# Fitting a nanobody to a Vibrio helix-turn-helix regulator

A phenylalanine near the end of a helix, with a second phenylalanine right beside it, is the landmark of this site on a helix-turn-helix transcriptional regulator from Vibrio. The binder was a 113-residue nanobody. All structures and binding effects described here were computed, and none was measured.

Target sequence: MDQNLASTITESETAHFFGYSSSYFSKLFFRHFGRTFNAYVTHARIRQAKRLLAEQRQSKITHIAYCCGFNDVAYFSKVFKKKTGTTPAAYRQSY

Starting nanobody: DVQLVESGGGLVQPGGSLRLSCAASESSLSNKPAAWYRQGPGEQRELVAVILKRNIEIYADSVKGRFTISRDNAKNMVYLLMSNLRPEDTAVYYCNRGRSIPWGQGTQVTVSS

Modelled complex:
Amino acid sequence: MDQNLASTITESETAHFFGYSSSYFSKLFFRHFGRTFNAYVTHARIRQAKRLLAEQRQSKITHIAYCCGFNDVAYFSKVFKKKTGTTPAAYRQSY
Amino acid sequence: DVQLVESGGGLVQPGGSLRLSCAASESSLSNKPAAWYRQGPGEQRELVAVILKRNIEIYADSVKGRFTISRDNAKNMVYLLMSNLRPEDTAVYYCNRGRSIPWGQGTQVTVSS
């Protein structure tokens, strides 16, 4: 598992909050959302980051990463680029 | 004891909008995950939307782009804004704030021309 904040919102933690076993929750989640929990959370975090980059043009990239659930800006930038094709800073400049 | 009270349902035409509310009677559940479920006639209760820590939002594919989950931590409220409603969205909607908190009675949403 990756060592940054994207990994601290775990499927097991969420499953236990709602009273399910991790394995039952994993099956239930995939059935209802069409992708794994971790893939969905990563996608949702990047979607939120895109919105914040557009809205908070003066905020530091590190602050935006933190608001989206990352505690490592380098990892955030890597995931953001993998999912969107560009760095957070370049994305904000083009927006 | 924490009781959940869902409200905001009703009869609406296809394409319409409704905002559902989930109030908790006591203890602060701020910044904790919350979810909306729905149960159609003769169906099992299904997960519709989840809001996680730091307001990360997750939606079922069937409602993505049409529904928005949100919350107001100061009021201990969770909301579901539903737009572009379809007949298949007809269901009793329930919020879930954790396994230790009993289900409320839900709020009926009926989408019919």

Residues are numbered sequentially along each chain, without an antibody numbering scheme. At each step, a script made one or more swaps in the best design so far, called the reference. The starting nanobody had no reliable modelled position on the target.

## The CDR2 and CDR3 loops

Step 1 made R54G in CDR2, and predicted affinity increased. The nanobody now took up a defined position, with the backbone of its Gly54 hydrogen-bonded to the target's Gln48. Glycine allows backbone angles that other residues resist, so it may have eased a turn in the loop, though shedding a bulky, charged side chain could also have helped. This design became the reference.

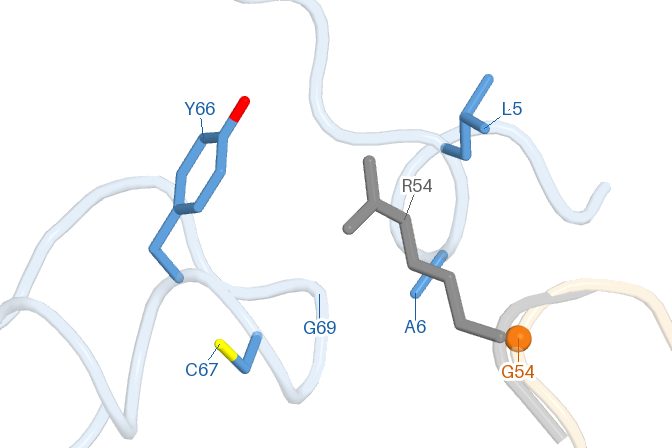
R54G is shown near target Leu5, Ala6, Tyr66 and Cys67, with the old side chain in gray, the new residue in orange and the target's residues in blue. Throughout, dashed lines are the polar contacts of just the one model drawn; some don't hold up in repeat predictions, and the text doesn't count them.

Step 2, R99K in CDR3, was predicted to be tolerated, and the reference stood. Arg99 had rested against the target's His16 and Gly19 and formed a backbone-to-backbone hydrogen bond with its Phe17. Lysine gave up the His16 contact but preserved the rest, along with the positive charge, which probably explains the even result.

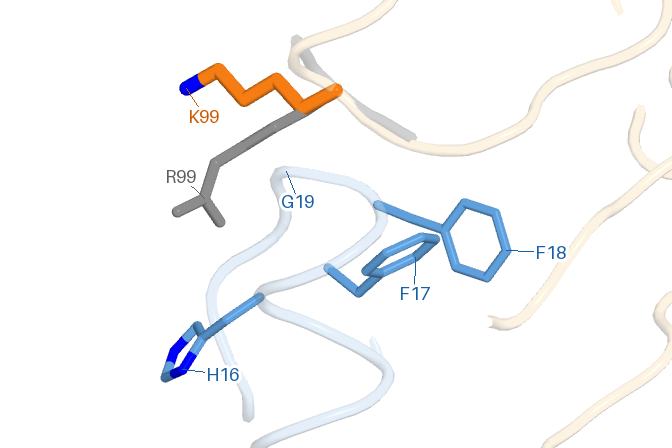
R99K is shown beside target His16, Phe17, Phe18 and Gly19.

In step 3, K53L+Y59L scored below the reference. Lys53 had hydrogen-bonded to target Thr8, and the backbone of Tyr59 to target Tyr40, but the variant could not be placed reliably. A leucine side chain cannot replace the lysine's hydrogen bond, although this step did not separate the effects of the two swaps.

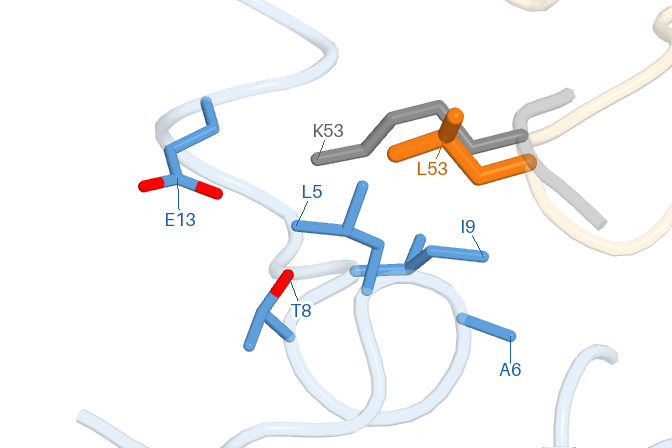
K53L is shown among target Leu5, Ala6, Thr8, Ile9 and Glu13.

E57V, in step 4, was predicted to impair binding. The backbone of Glu57 had hydrogen-bonded to target Arg47, and with valine no convincing complex emerged. Valine has the same backbone groups, so that contact alone does not explain the loss. Glutamate's negative charge may suit this arginine-bearing stretch of the target.

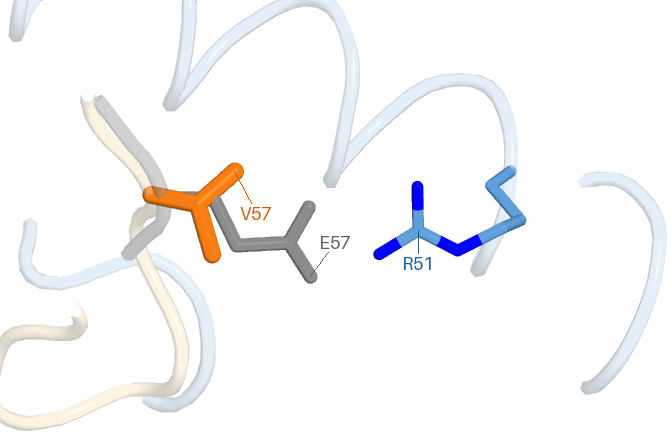
E57V is shown with target Arg51.

## Around the paired phenylalanines and Ile9

Step 5 introduced N96S in CDR3 and left predicted affinity about level. Asn96 had made no consistent contact with the target, and serine only grazed its Phe18. Little seemed to depend on which small polar residue sat here, and asparagine stayed.

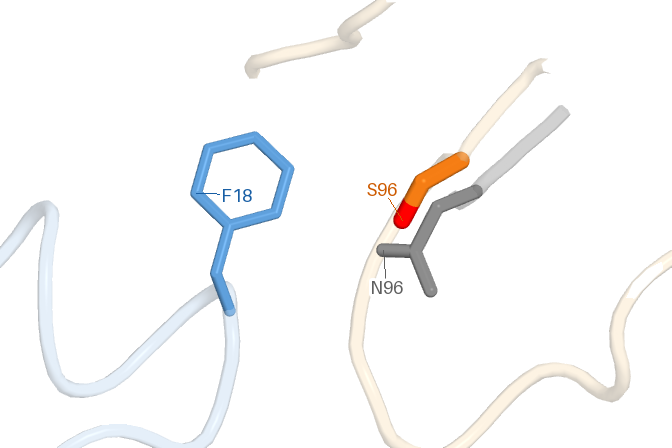
N96S is shown next to target Phe18.

With A35S+I56V in step 6, the modelled interface deteriorated. Ala35 in CDR1 had sat against target Phe18, while Ile56 in CDR2 had nestled among target Ile9, Ala44 and Arg45. The variant had no dependable binding position. One swap added a hydroxyl beside an aromatic ring and the other shortened a hydrophobic side chain, so either could have been responsible.

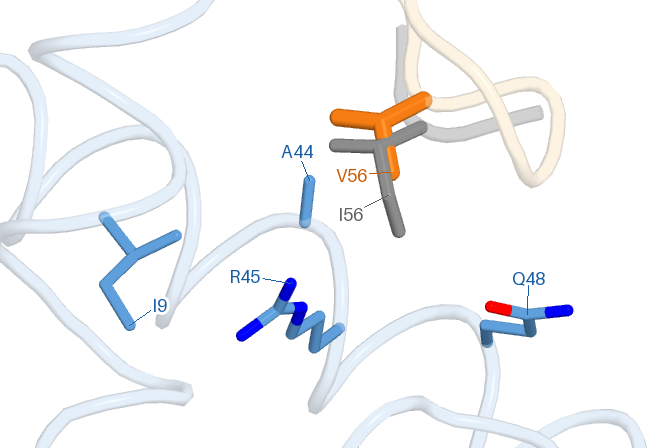
I56V is shown with target Ile9, Ala44, Arg45 and Gln48.

Step 7 tried G98Y in CDR3, and predicted affinity decreased. Gly98 had only brushed target Phe17, and tyrosine left the nanobody's placement uncertain. Aromatic rings can stack well, but there may have been no room for one here, or the loop may have needed glycine's flexibility.

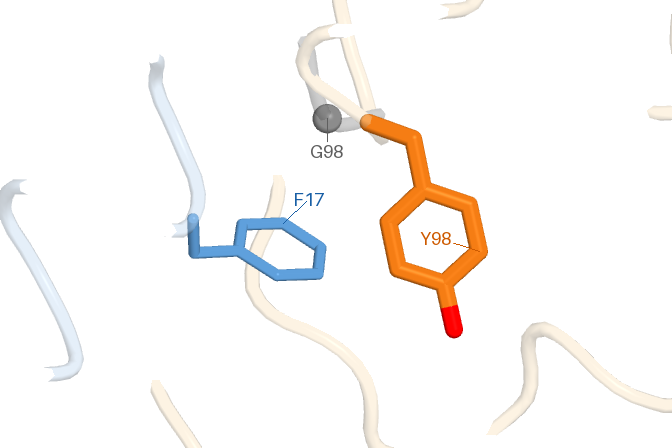
G98Y is shown near target Phe17, with the variant laid onto the earlier design's pose.

V50P+N96P, in step 8, was predicted to be damaging. Val50 had pressed against target Phe18, whereas Asn96 had no lasting partner, and the double variant found no clear fit. Proline restricts the backbone and removes its amide hydrogen, so either swap might have distorted the strands that support the binding loops.

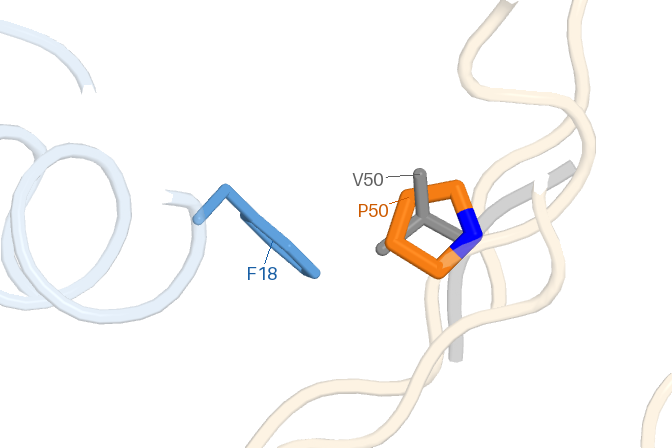
V50P is shown beside target Phe18.

Step 9 made I56V alone, which scored below the reference. Isoleucine's packing against target Ile9, Ala44 and Arg45 again gave way to an ill-defined complex. Removing a single carbon was therefore enough to hurt the prediction, suggesting that this spot needs isoleucine's full reach. Whether A35S had also contributed in step 6 remained unknown.

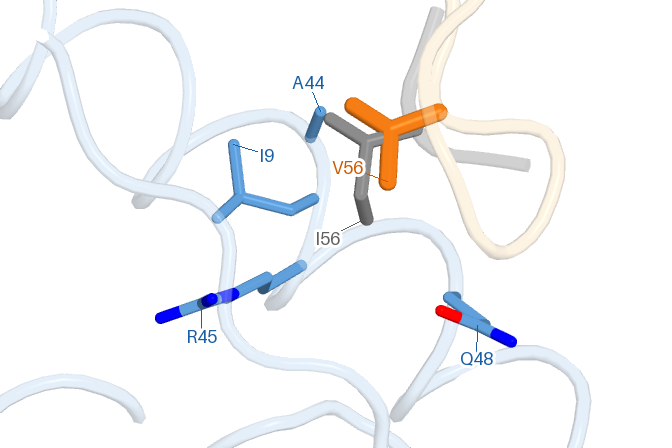
I56V is shown amid target Ile9, Ala44, Arg45 and Gln48.

## The Tyr40 helix and the CDR1 edge

Y59R, in step 10, was predicted to be advantageous and was carried forward. Arginine kept the backbone hydrogen bond that tyrosine had made to target Tyr40. It also brought a positive charge close to target Arg47, which would ordinarily be unfavorable. These contacts do not account for the gain.

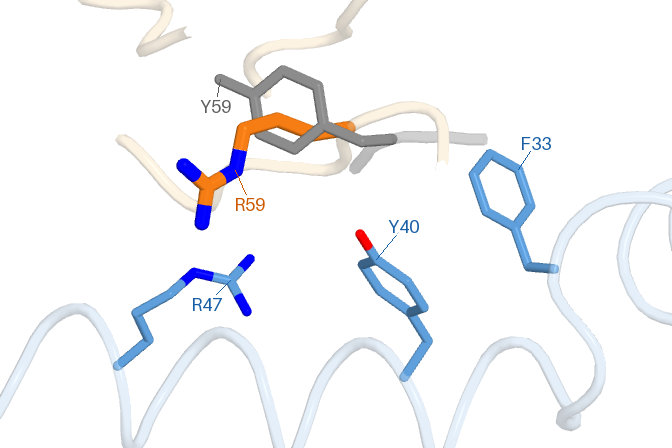
Y59R is shown with target Phe33, Tyr40 and Arg47.

Step 11 made P33G in CDR1, and predicted affinity decreased sharply. The ring of Pro33 had lain against target Phe17, and with glycine the nanobody had no trustworthy position. The swap removed a nonpolar surface and exchanged the most constrained backbone for the most flexible, and both changes plausibly mattered.

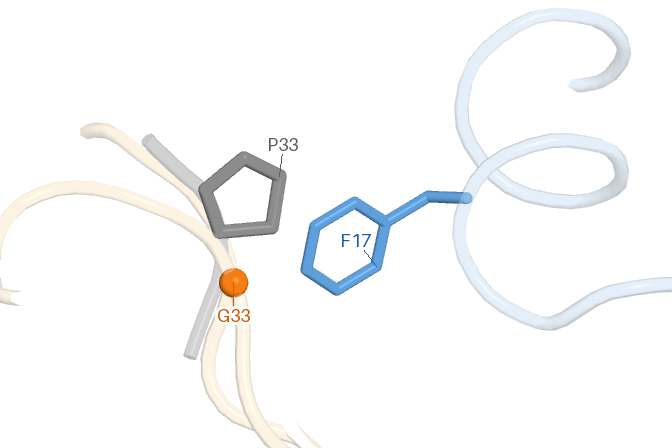
P33G is shown next to target Phe17.

## CDR2 across the helices

With K53R+I58L in step 12, the modelled interface improved greatly, and the pair entered the reference. Lys53 had been leaning on target Leu5 and forming a salt bridge with target Glu13. Arginine kept the bridge and hydrogen-bonded to the target's backbone at Leu5 and Thr8, a job suited to its broad guanidinium group. Leu58 retained isoleucine's contacts with target Phe29, Phe33, Phe37 and Tyr40, and also reached Val41.

Elsewhere, the nanobody's Pro33 and Ala35 gained packing against target Phe18, and its framework Tyr37 gained a hydrogen bond to target Tyr20. The whole binding face may have seated more snugly, but neither swap can be credited alone.

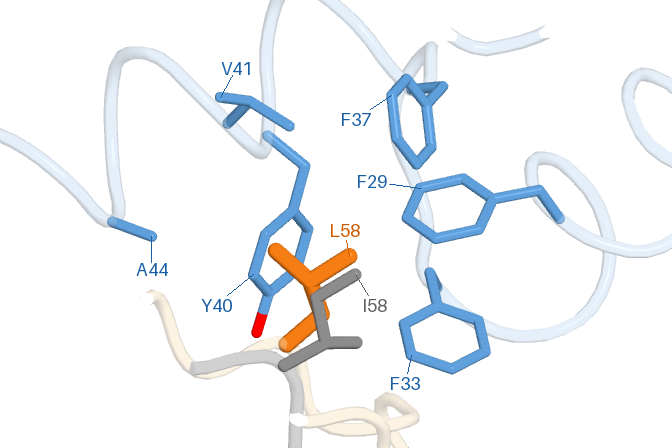
I58L is shown among target Phe29, Phe33, Phe37, Tyr40 and Val41.

Step 13, L52H+R59Y, was predicted to improve binding and gave the next reference. Leu52 had touched target Ile9 and Phe37, whereas histidine stayed against Ile9 and hydrogen-bonded to target Thr14. Restoring Tyr59 preserved the backbone bond to target Tyr40 and removed the like charge near target Arg47. Meanwhile, the nanobody's Leu58 lost touch with target Phe37 and Val41. The new hydrogen bond is an appealing explanation, since tyrosine had earlier scored below arginine, but neither swap was isolated in this background.

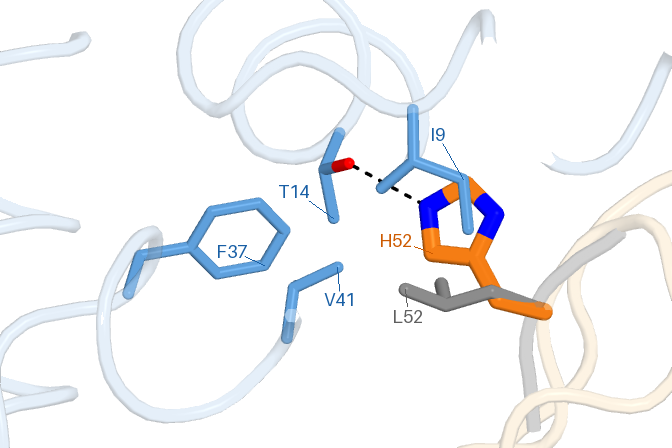
L52H is shown with target Ile9, Thr14, Phe37 and Val41.

H52F, in step 14, scored far below the reference. Histidine had combined packing on target Ile9 with its bond to target Thr14, and phenylalanine yielded no credible arrangement of the two proteins. Its ring is larger and has no nitrogen for hydrogen bonding, so crowding, the missing polar group or both may have been at fault.

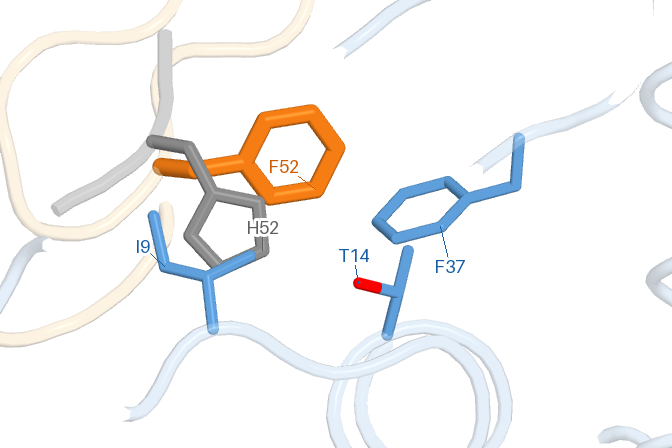
H52F is shown beside target Ile9, Thr14 and Phe37.

## The rim near Phe17

Step 15 made R97K in CDR3, with essentially no change in predicted affinity. Arginine and lysine each made only glancing contact with target Phe17. Trading one long, positive side chain for another at the margin apparently mattered little, and Arg97 remained.

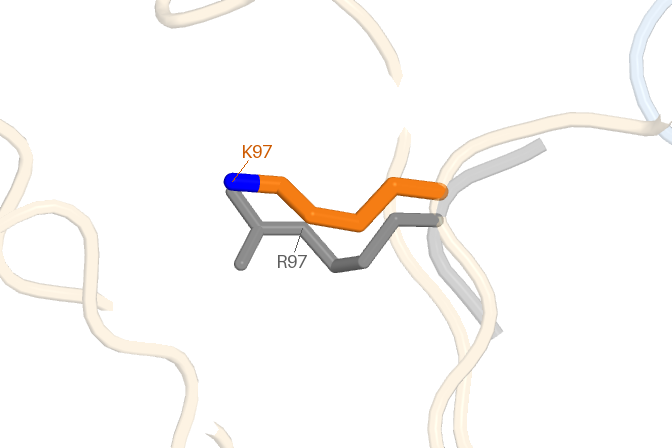
R97K is shown with no target residue close enough to be drawn.

K32I, in step 16, was predicted to be tolerated but was not carried forward. Both residues at this CDR1 position rested on target Phe17. The hydrocarbon stem of lysine probably already supplied the kind of surface that isoleucine offered.

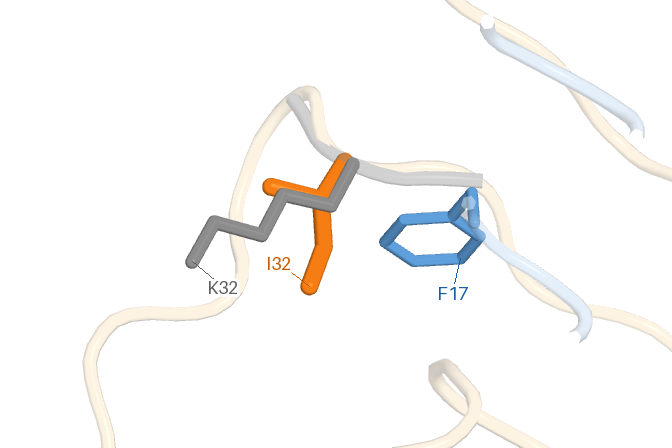
K32I is shown alongside target Phe17.

## The flanks of the CDR2 turn

Step 17 combined H52L+E57I, and the modelled interface deteriorated severely. His52 had engaged target Ile9 and Thr14, and the backbone of Glu57 had bonded to target Arg47, but the variant settled into no clear position. Leucine could not supply histidine's hydrogen bond, though it had been present in earlier references. Isoleucine at 57 echoed the uncharged, branched valine of step 4. Both swaps may have contributed, in unknown shares.

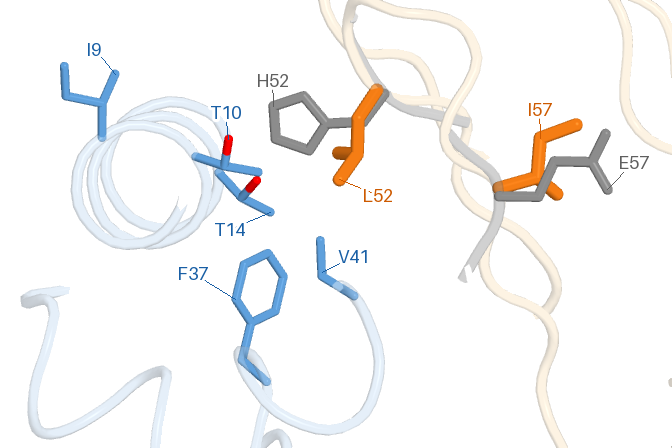
H52L+E57I is shown with target Ile9, Thr10, Thr14, Phe37 and Val41.

## The whole interface

The best design overall came from step 13. It carried L52H+K53R+R54G+I58L, with position 59 back at its original tyrosine. It scored far above the starting nanobody, and its interface was predicted with confidence.

Final nanobody: DVQLVESGGGLVQPGGSLRLSCAASESSLSNKPAAWYRQGPGEQRELVAVIHRGNIELYADSVKGRFTISRDNAKNMVYLLMSNLRPEDTAVYYCNRGRSIPWGQGTQVTVSS

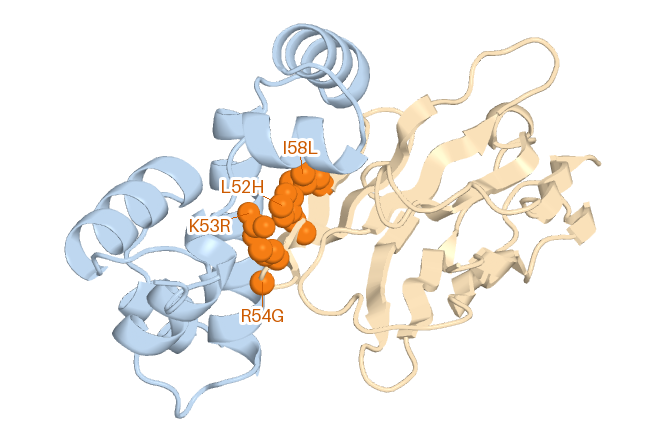
The final complex is shown with the target in pale blue, the nanobody in pale orange and the side chains that differ from the start as orange spheres.

Against this target, the predictions favor an interface built around the nanobody's CDR2. In the best combination, histidine at 52 both packed on target Ile9 and bonded to Thr14, arginine at 53 engaged target Thr8 and Glu13, and glycine at 54 offered its backbone to target Gln48. The favored hydrophobic residues were isoleucine at 56, against target Ile9 and Arg45, and leucine at 58, against target Phe29, Phe33 and Tyr40. The gains involving 52, 53 and 58 all came from paired swaps. Positions 57 and 59 bonded through their backbones, with glutamate preferred at 57 and the choice of tyrosine or arginine at 59 unresolved.

Around the target's Phe17 and Phe18, the models favor compact nonpolar surfaces, supplied by the nanobody's Pro33, Ala35 and Val50, with its Arg99 bonding to target His16 and Phe17. Framework residues completed the site, as Tyr37 bonded to target Tyr20 and Leu47, Ala60 and Asp61 gathered around target Phe33. Nanobody positions 32, 96, 97 and 99 each tolerated an alternative.

The predictions argue against glycine at nanobody position 33, phenylalanine at 52, a return to arginine at 54, valine at 56, a branched hydrophobic residue at 57 and tyrosine at 98. They also disfavor paired leucines at 53 and 59 and paired prolines at 50 and 96. Although the site is rich in aromatic rings, adding hydrophobic residues was no route to higher predicted affinity. The models favor close packing, preserved loop shape and polar groups placed where the target can bond to them.